# Substitutions in a minibinder against a Haliotis thioredoxin-like protein

The binder covered a surface formed largely by loops on a thioredoxin-like protein from Haliotis. This patch included the tryptophan next to the characteristic cysteine pair, a nearby methionine and several stretches of exposed backbone.

Target sequence: MRVLDTKAEFDQILAGSPGKLIVVDFYATWCGPCVKIAPILKSLSEKYFQVMFFKVDVDNNSETSKACCISCMPTFKFYKNGQEVDKLEGADEEALEDKIRSNMK

Starting binder, 91 residues: GDEEEEEELEKMYRRLRLAARSYIFWKRRDPEIAREHRNDFLGLLEEYRGLITERVVRRFLRRFRRELGDEVAREVREMFREFLRRIRRRR

This is the structural model for those sequences.
């Protein structure tokens, strides 16, 4: 699962996949709940192969996390056509899959 | 130098702020998840223990209060107190 290292890279990804759902996991290596949900996110990325999944390390790409107003860990943001269409704050596995399913349609 | 230390203090504060906000967000929603975020905060204090002085704690608490309000500042103060108690027990 690709980690986006810069704001420019993040912006390019959002612009580059019209019609597809993009899910971005905002995480930190010191965040226990972020680490615990990572295997679940990986499984979801394999199950929903038509959905694009990316990660942003809030410490290594602080410009992106600030621009996205990340205030709770982890945060999952859902994008279509360059626009945020949904958000999930926290490591809620069931809600994560539910939001992927509802937004991919 | 002093510039490098200030960069580390800013990095430390930024990480602590995220952990504290996550803790407060979950505290009344899911105490188990909140406890994990509280542990993240304490773990960050351990990582940065060489920078923690009474002056740094007061500076950070003032900043937490200014940016996130009195309730968050009180919770952060308790986490600093818990950390300092742990440090004293090791000696």
């Amino acid at each position: 699962m690709r980690v986006l290292d810069t704001k420019a890279e993040f912006d390019q990804i959002l612009a580059g996949s019209p019609g597809k759902l993009i899910v971005v996991d905002f995480y930190a290596t010191w965040c226990g709940p972020c680490v615990k949900i990572a295997p679940i996110l990986k499984s979801l990325s394999e199950k929903y192969f038509q959905v694009m999944f990316f990660k942003v390390d809030v410490d290594n790409n602080s410009e992106t996390s600030k621009a996205c107003c990340i205030s709770c860990m982890p945060t999952f943001k859902f994008y279509k056509n360059g626009q945020e269409v949904d958000k999930l704050e926290g490591a809620d596995e069931e809600a994560l899959e539910d939001k992927i399913r509802s937004n991919m349609k | 130098g002093d510039e490098e230390e200030e960069e580390e203090l800013e990095k430390m504060y930024r990480r602590l702020r995220l952990a504290a906000r996550s803790y407060i967000f979950w505290k009344r929603r899911d105490p188990e998840i909140a406890r994990e975020h509280r542990n993240d905060f304490l773990g960050l204090l351990e990582e940065y223990r060489g920078l923690i002085t009474e002056r740094v704690v007061r500076r950070f608490l003032r900043r937490f209060r200014r940016e996130l309000g009195d309730e968050v500042a009180r919770e952060v103060r308790e986490m600093f107190r818990e950390f300092l108690r742990r440090i004293r027990r090791r000696r």

The binder's first helix lay against target W30, D59, S71 to M73, E89 and G90, and its second against target W30 to P33, K36 and M73. All structures and binding outcomes described here were computed, and none was measured experimentally. Each design was compared with the template, meaning the best design up to that point.

## Design 1: I33R

I33R replaced a second-helix isoleucine that had no steady contact with the target. Predicted binding was greatly reduced, and the binder could not be placed reliably. The isoleucine's contacts did not explain this loss.

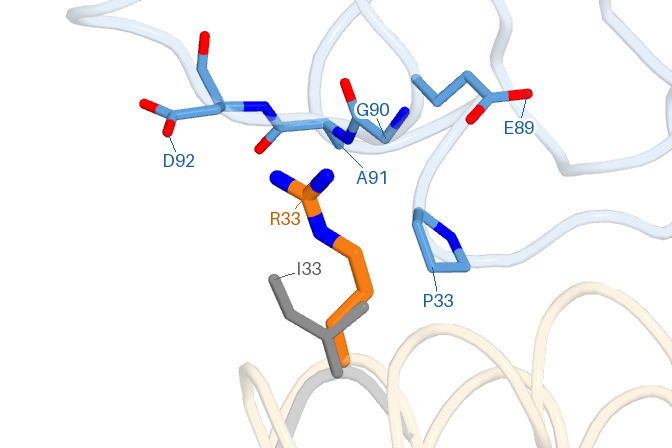
I33R overlaid on the template's pose, with the old side chain gray, the new one orange, and target P33 and E89 to D92 blue. The close-ups each come from a single predicted structure, whose polar contacts are dashed; the text follows the consensus of the predictions, so the two can differ.

## Design 2: S22W

S22W enlarged a first-helix serine that hydrogen-bonded to the backbone of target M73. The calculation strongly disfavored it and gave no dependable complex. An indole ring probably could not fit where a small hydroxyl had reached the backbone.

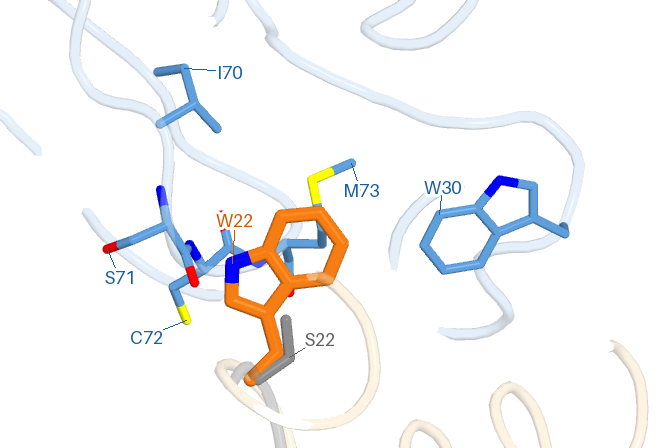
S22W overlaid on the template's pose, with target W30 and I70 to M73.

## Design 3: D40L

In the second helix, D40 touched target W30 and C31 and hydrogen-bonded to the G32 backbone. D40L reduced predicted binding and left the binder's position uncertain. Leucine cannot accept a hydrogen bond, which may account for the loss.

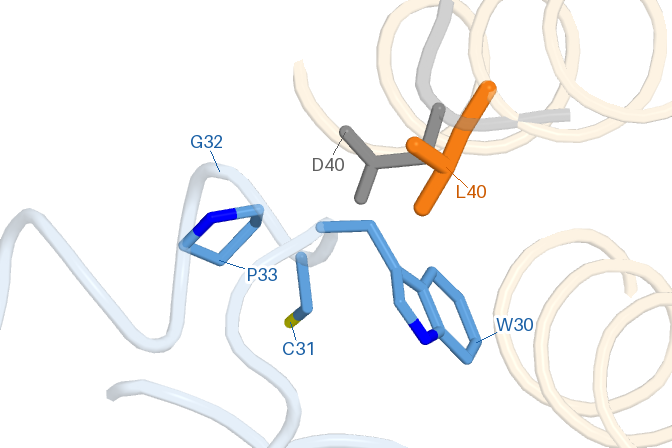
D40L with target W30 to P33.

## Design 4: R15W

R15W removed a first-helix arginine that rested on target W30 and formed a salt bridge with D59. The design was strongly disfavored, and no convincing arrangement emerged. Both the lost charge and the rigid ring may have contributed.

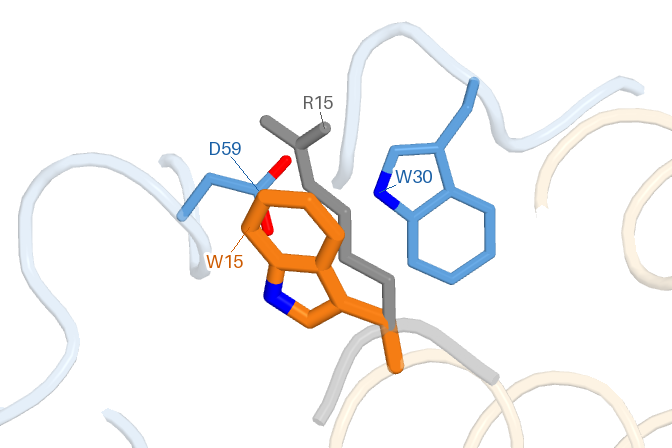
R15W with target W30 and D59.

## Design 5: S22I

S22I put a branched hydrocarbon in place of the serine bonded to the target M73 backbone. Predicted binding fell sharply, with no well-defined complex. As with tryptophan, added bulk and a missing hydroxyl were the likely causes.

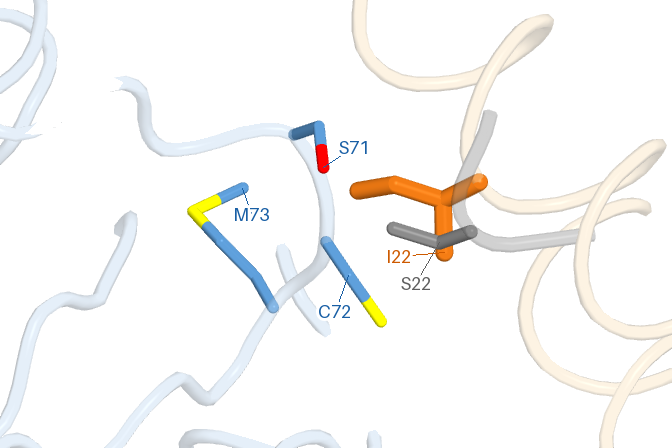
S22I with target S71, C72 and M73.

## Design 6: L18V

L18V shortened a first-helix leucine nestled among target W30, S71 and M73. It was heavily disfavored by the calculation, and its contacts could not be assigned reliably. Valine probably reached too little of this largely hydrophobic patch.

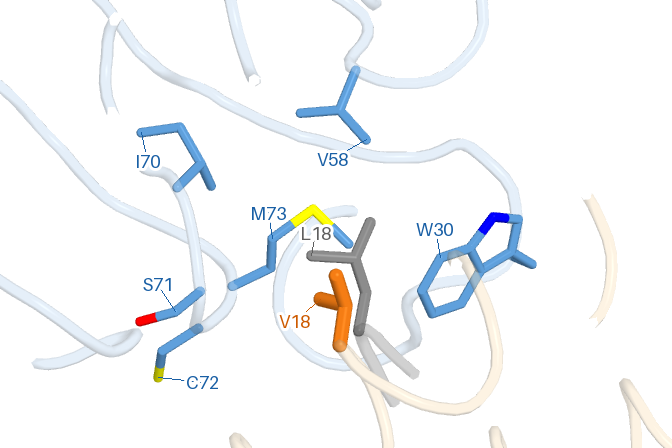
L18V with target W30, V58 and I70 to M73.

## Design 7: D40E

D40E lengthened the acidic side chain that met target W30, C31 and the G32 backbone. Predicted binding was reduced, and the binding mode became uncertain. Because the charge was conserved, the exact reach of aspartate appeared to matter.

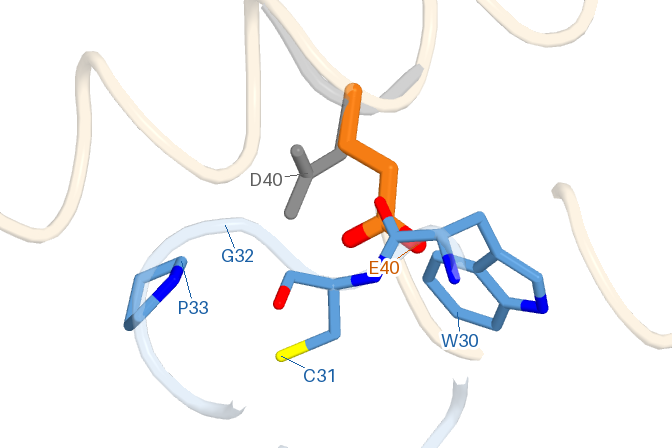
D40E overlaid on the template's pose, with target W30 to P33.

## Design 8: F25Y

F25Y added a hydroxyl to a first-helix ring lying against target C72 and E89. The calculation strongly disfavored the substitution and yielded no trustworthy placement. The site may have been unable to accommodate a longer, more polar side chain.

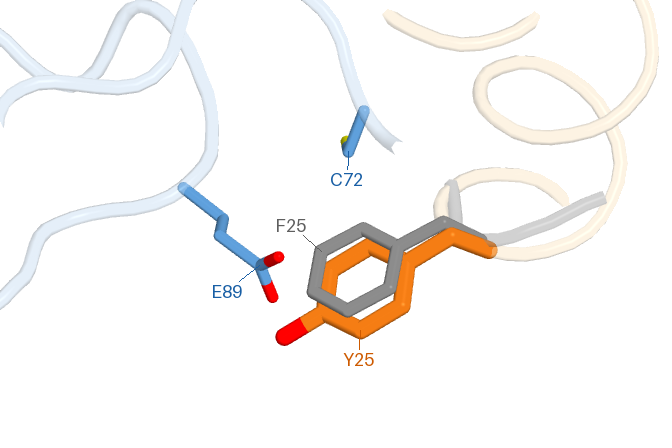
F25Y overlaid on the template's pose, with target C72 and E89.

## Design 9: R15S

R15S cut back the arginine that engaged target W30 and D59. A large reduction in predicted binding followed, and the interface was unresolved. Serine was presumably too short to replace either contact.

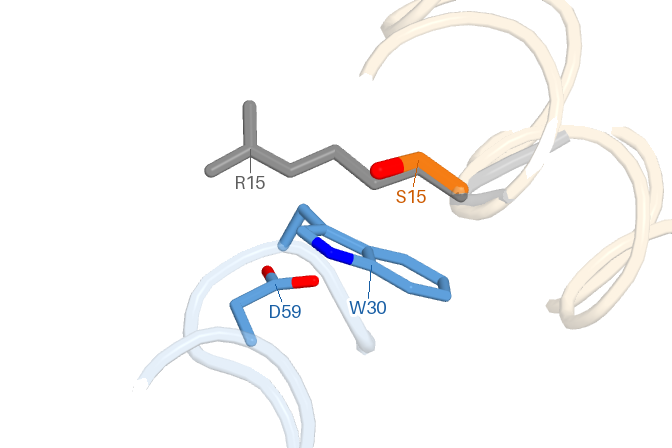
R15S overlaid on the template's pose, with target W30 and D59.

## Design 10: F25L

F25L exchanged the ring against target C72 and E89 for a smaller aliphatic side chain. Predicted binding was greatly improved, and this design became the template. Leucine kept the E89 contact but no longer touched C72. Together with the tyrosine result, this suggested that less bulk here let the helix seat more comfortably.

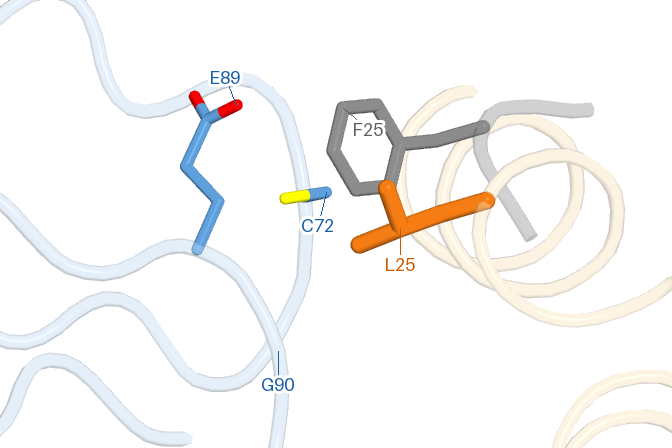
F25L with target C72, E89 and G90.

## Design 11: W26E

W26E replaced a first-helix tryptophan that, in the new template, lay across target G90, A91 and D92. The calculation favored it, and it was carried forward with F25L. Glutamate hydrogen-bonded to the target A91 backbone, while binder R29 gained a hydrogen bond to the target E89 backbone. This stretch seemed better served by polar partners than by a covering ring.

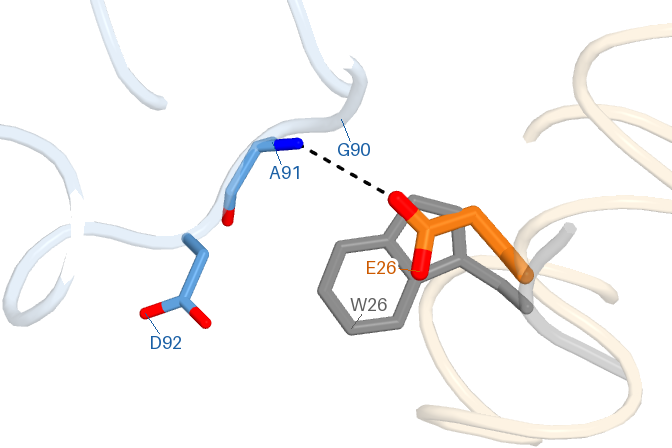
W26E with target G90, A91 and D92.

## Design 12: D40M

D40M substituted a flexible, nonpolar side chain for the aspartate contacting target W30, C31 and G32. Predicted binding dropped steeply. Methionine still touched W30 and C31 but made no bond to G32. Elsewhere, binder R15 lost its packing against D59, binder A19 its contact with W30, and binder E26 its bond to A91. Aspartate, preferred over all three replacements, probably helped to position the whole interface.

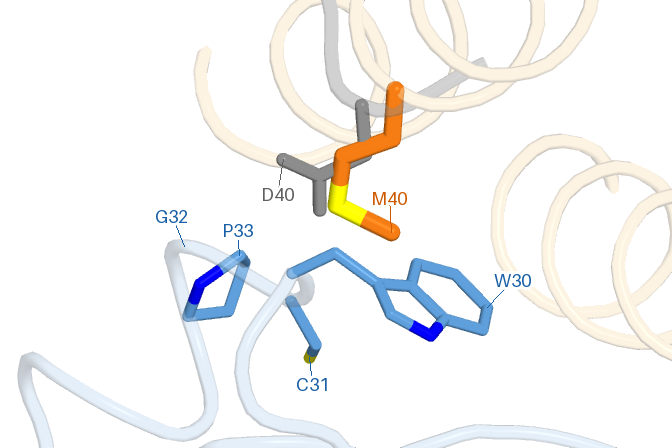
D40M with target W30 to P33.

## Design 13: E26Y

E26Y placed an aromatic ring where glutamate bonded to the target A91 backbone. The design was disfavored. Tyrosine also bonded to that backbone and added contact with G90, but the bond from binder R29 to target E89 disappeared. Glutamate may therefore have helped to orient the arginine one helical turn away.

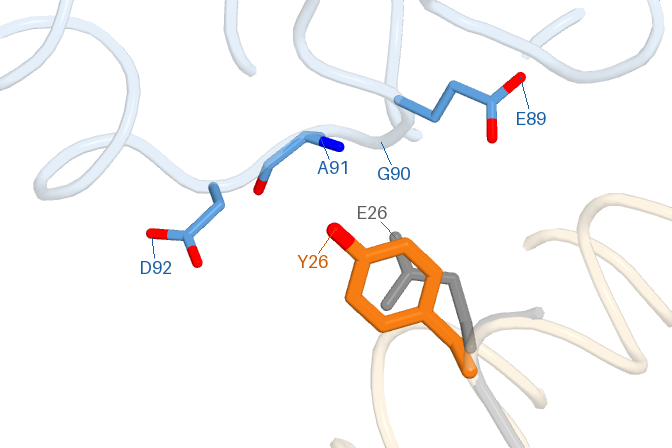
E26Y with target E89 to D92.

## Design 14: S22W

S22W was repeated on the template carrying F25L and W26E, where the serine still bonded to the target M73 backbone. Predicted binding was again greatly reduced, without a credible complex. The intervening substitutions had apparently made no room for a large residue.

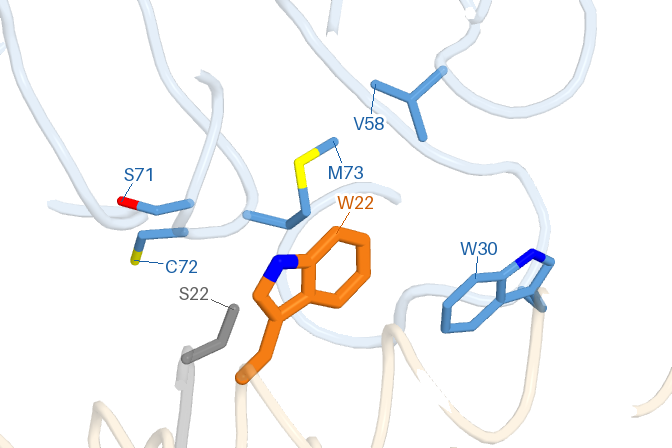
S22W with target W30, V58 and S71 to M73.

## Design 15: E36Q

E36Q neutralized a second-helix glutamate that touched target P33 and formed a salt bridge with K36. Predicted binding was essentially unchanged, and the template was kept. Glutamine retained only the P33 contact. The salt bridge seemed to contribute little, as is common for ion pairs exposed to water.

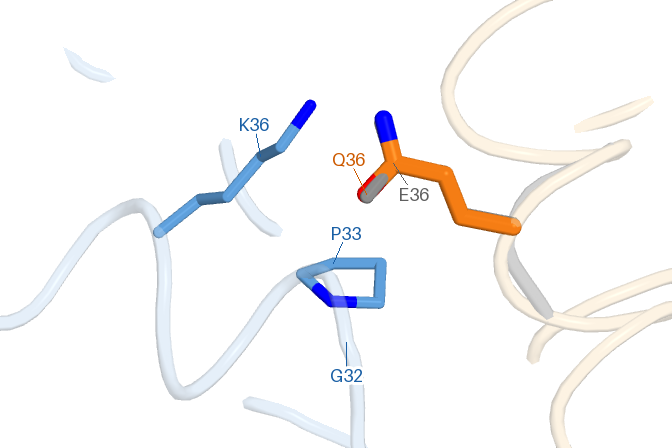
E36Q with target G32, P33 and K36.

## Design 16: R15Y

R15Y replaced the arginine that lay against target W30 and D59 and paired with the latter's charge. The calculation disfavored it. Tyrosine touched both residues and hydrogen-bonded to D59, which suggested that a neutral bond could not fully replace this salt bridge.

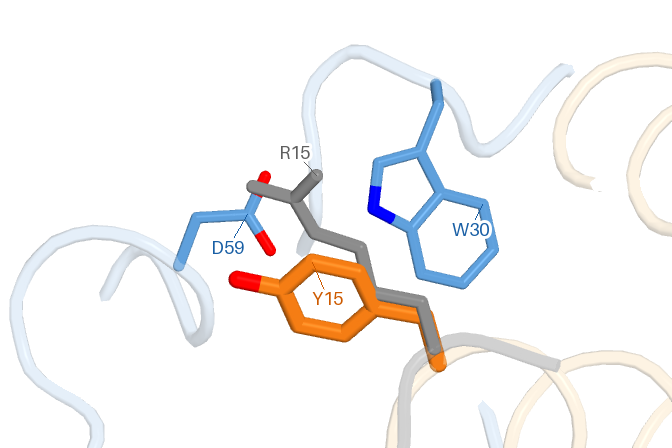
R15Y with target W30 and D59.

## Design 17: L44F

L44F enlarged a second-helix leucine resting on target W30. Predicted binding was much reduced. Phenylalanine still met W30, and binder R21 gained a salt bridge with target E89, but binder R15, A19 and D40 lost their packing against D59, W30 and C31, respectively. The ring probably pushed the binder out of its close fit.

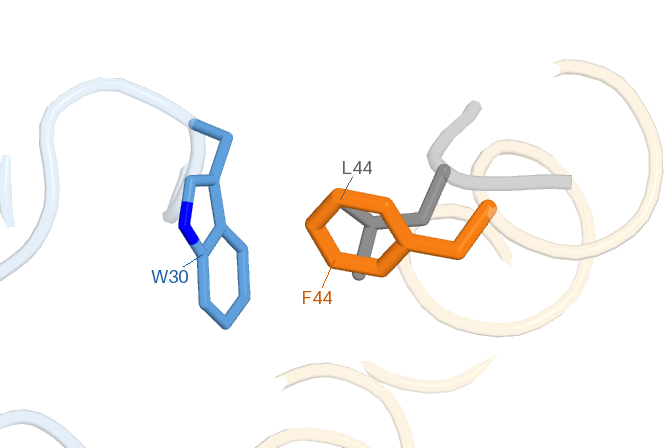
L44F with target W30.

## Design 18: A19Y

A19Y introduced a ring at a first-helix alanine that touched target W30. It was strongly disfavored by the calculation, although tyrosine contacted W30 and C31 and hydrogen-bonded to the backbone of both. These contacts did not explain the result, though crowding around W30 was one possibility.

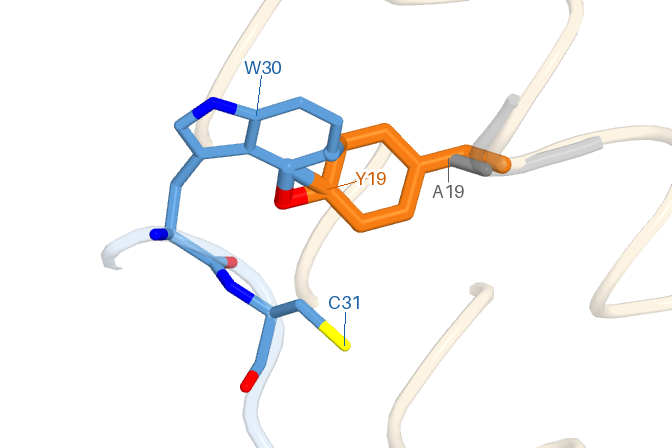
A19Y with target W30 and C31.

## Design 19: R15L

R15L exchanged the arginine at target W30 and D59 for a nonpolar residue. Predicted binding was reduced. Leucine touched both, but the salt bridge was gone, as was the bond from binder E26 to target A91. All four replacements of R15 lacked its charge, so pairing with D59 was probably important.

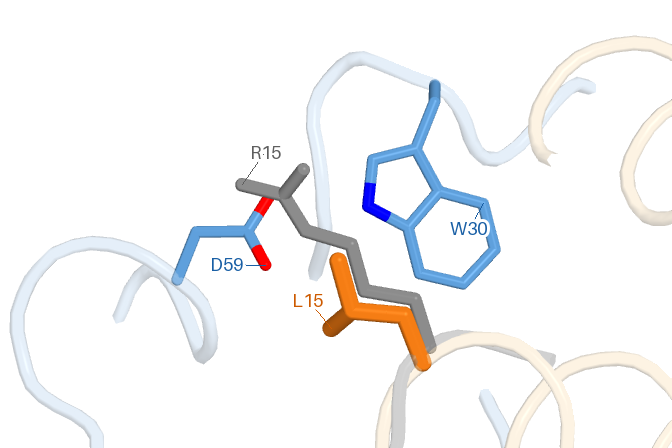
R15L with target W30 and D59.

## The binder carrying F25L and W26E

Design 11 was the best overall. It was strongly favored over the starting binder, and its interface was predicted with confidence.

Final sequence: GDEEEEEELEKMYRRLRLAARSYILEKRRDPEIAREHRNDFLGLLEEYRGLITERVVRRFLRRFRRELGDEVAREVREMFREFLRRIRRRR

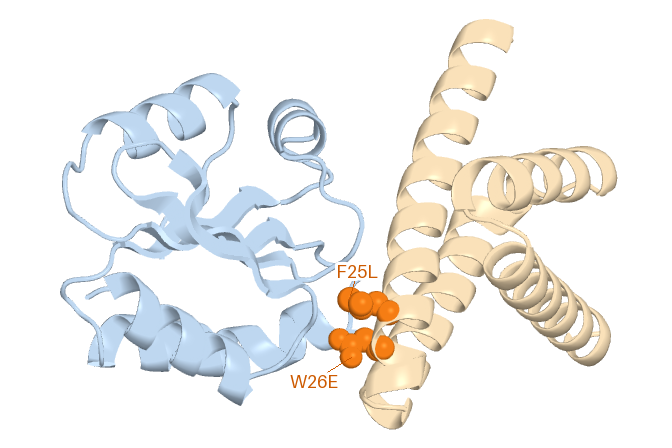
The whole final complex, with the target pale blue, the binder pale orange, and the F25L and W26E side chains as orange spheres.

The predictions favored a binder that fitted closely around target W30 and supplied hydrogen-bond partners to exposed backbone. Around W30, they preferred leucines at binder positions 18 and 44, a small alanine at 19, and an arginine at 15 that also paired with target D59. The backbone was best served by a small serine at 22 for target M73, an aspartate at 40 for G32, and a glutamate at 26 for A91, accompanied by binder R29 reaching E89. Binder H37 also bonded to the M73 backbone but was never varied.

Position 25 was better filled by leucine than by either aromatic residue, whereas the charge at 36 appeared dispensable. The predictions argued against bulky rings at 19, 22, 25, 26 and 44, a shorter side chain at 18, arginine at 33, loss of charge at 15, and changes to the length or polarity of D40.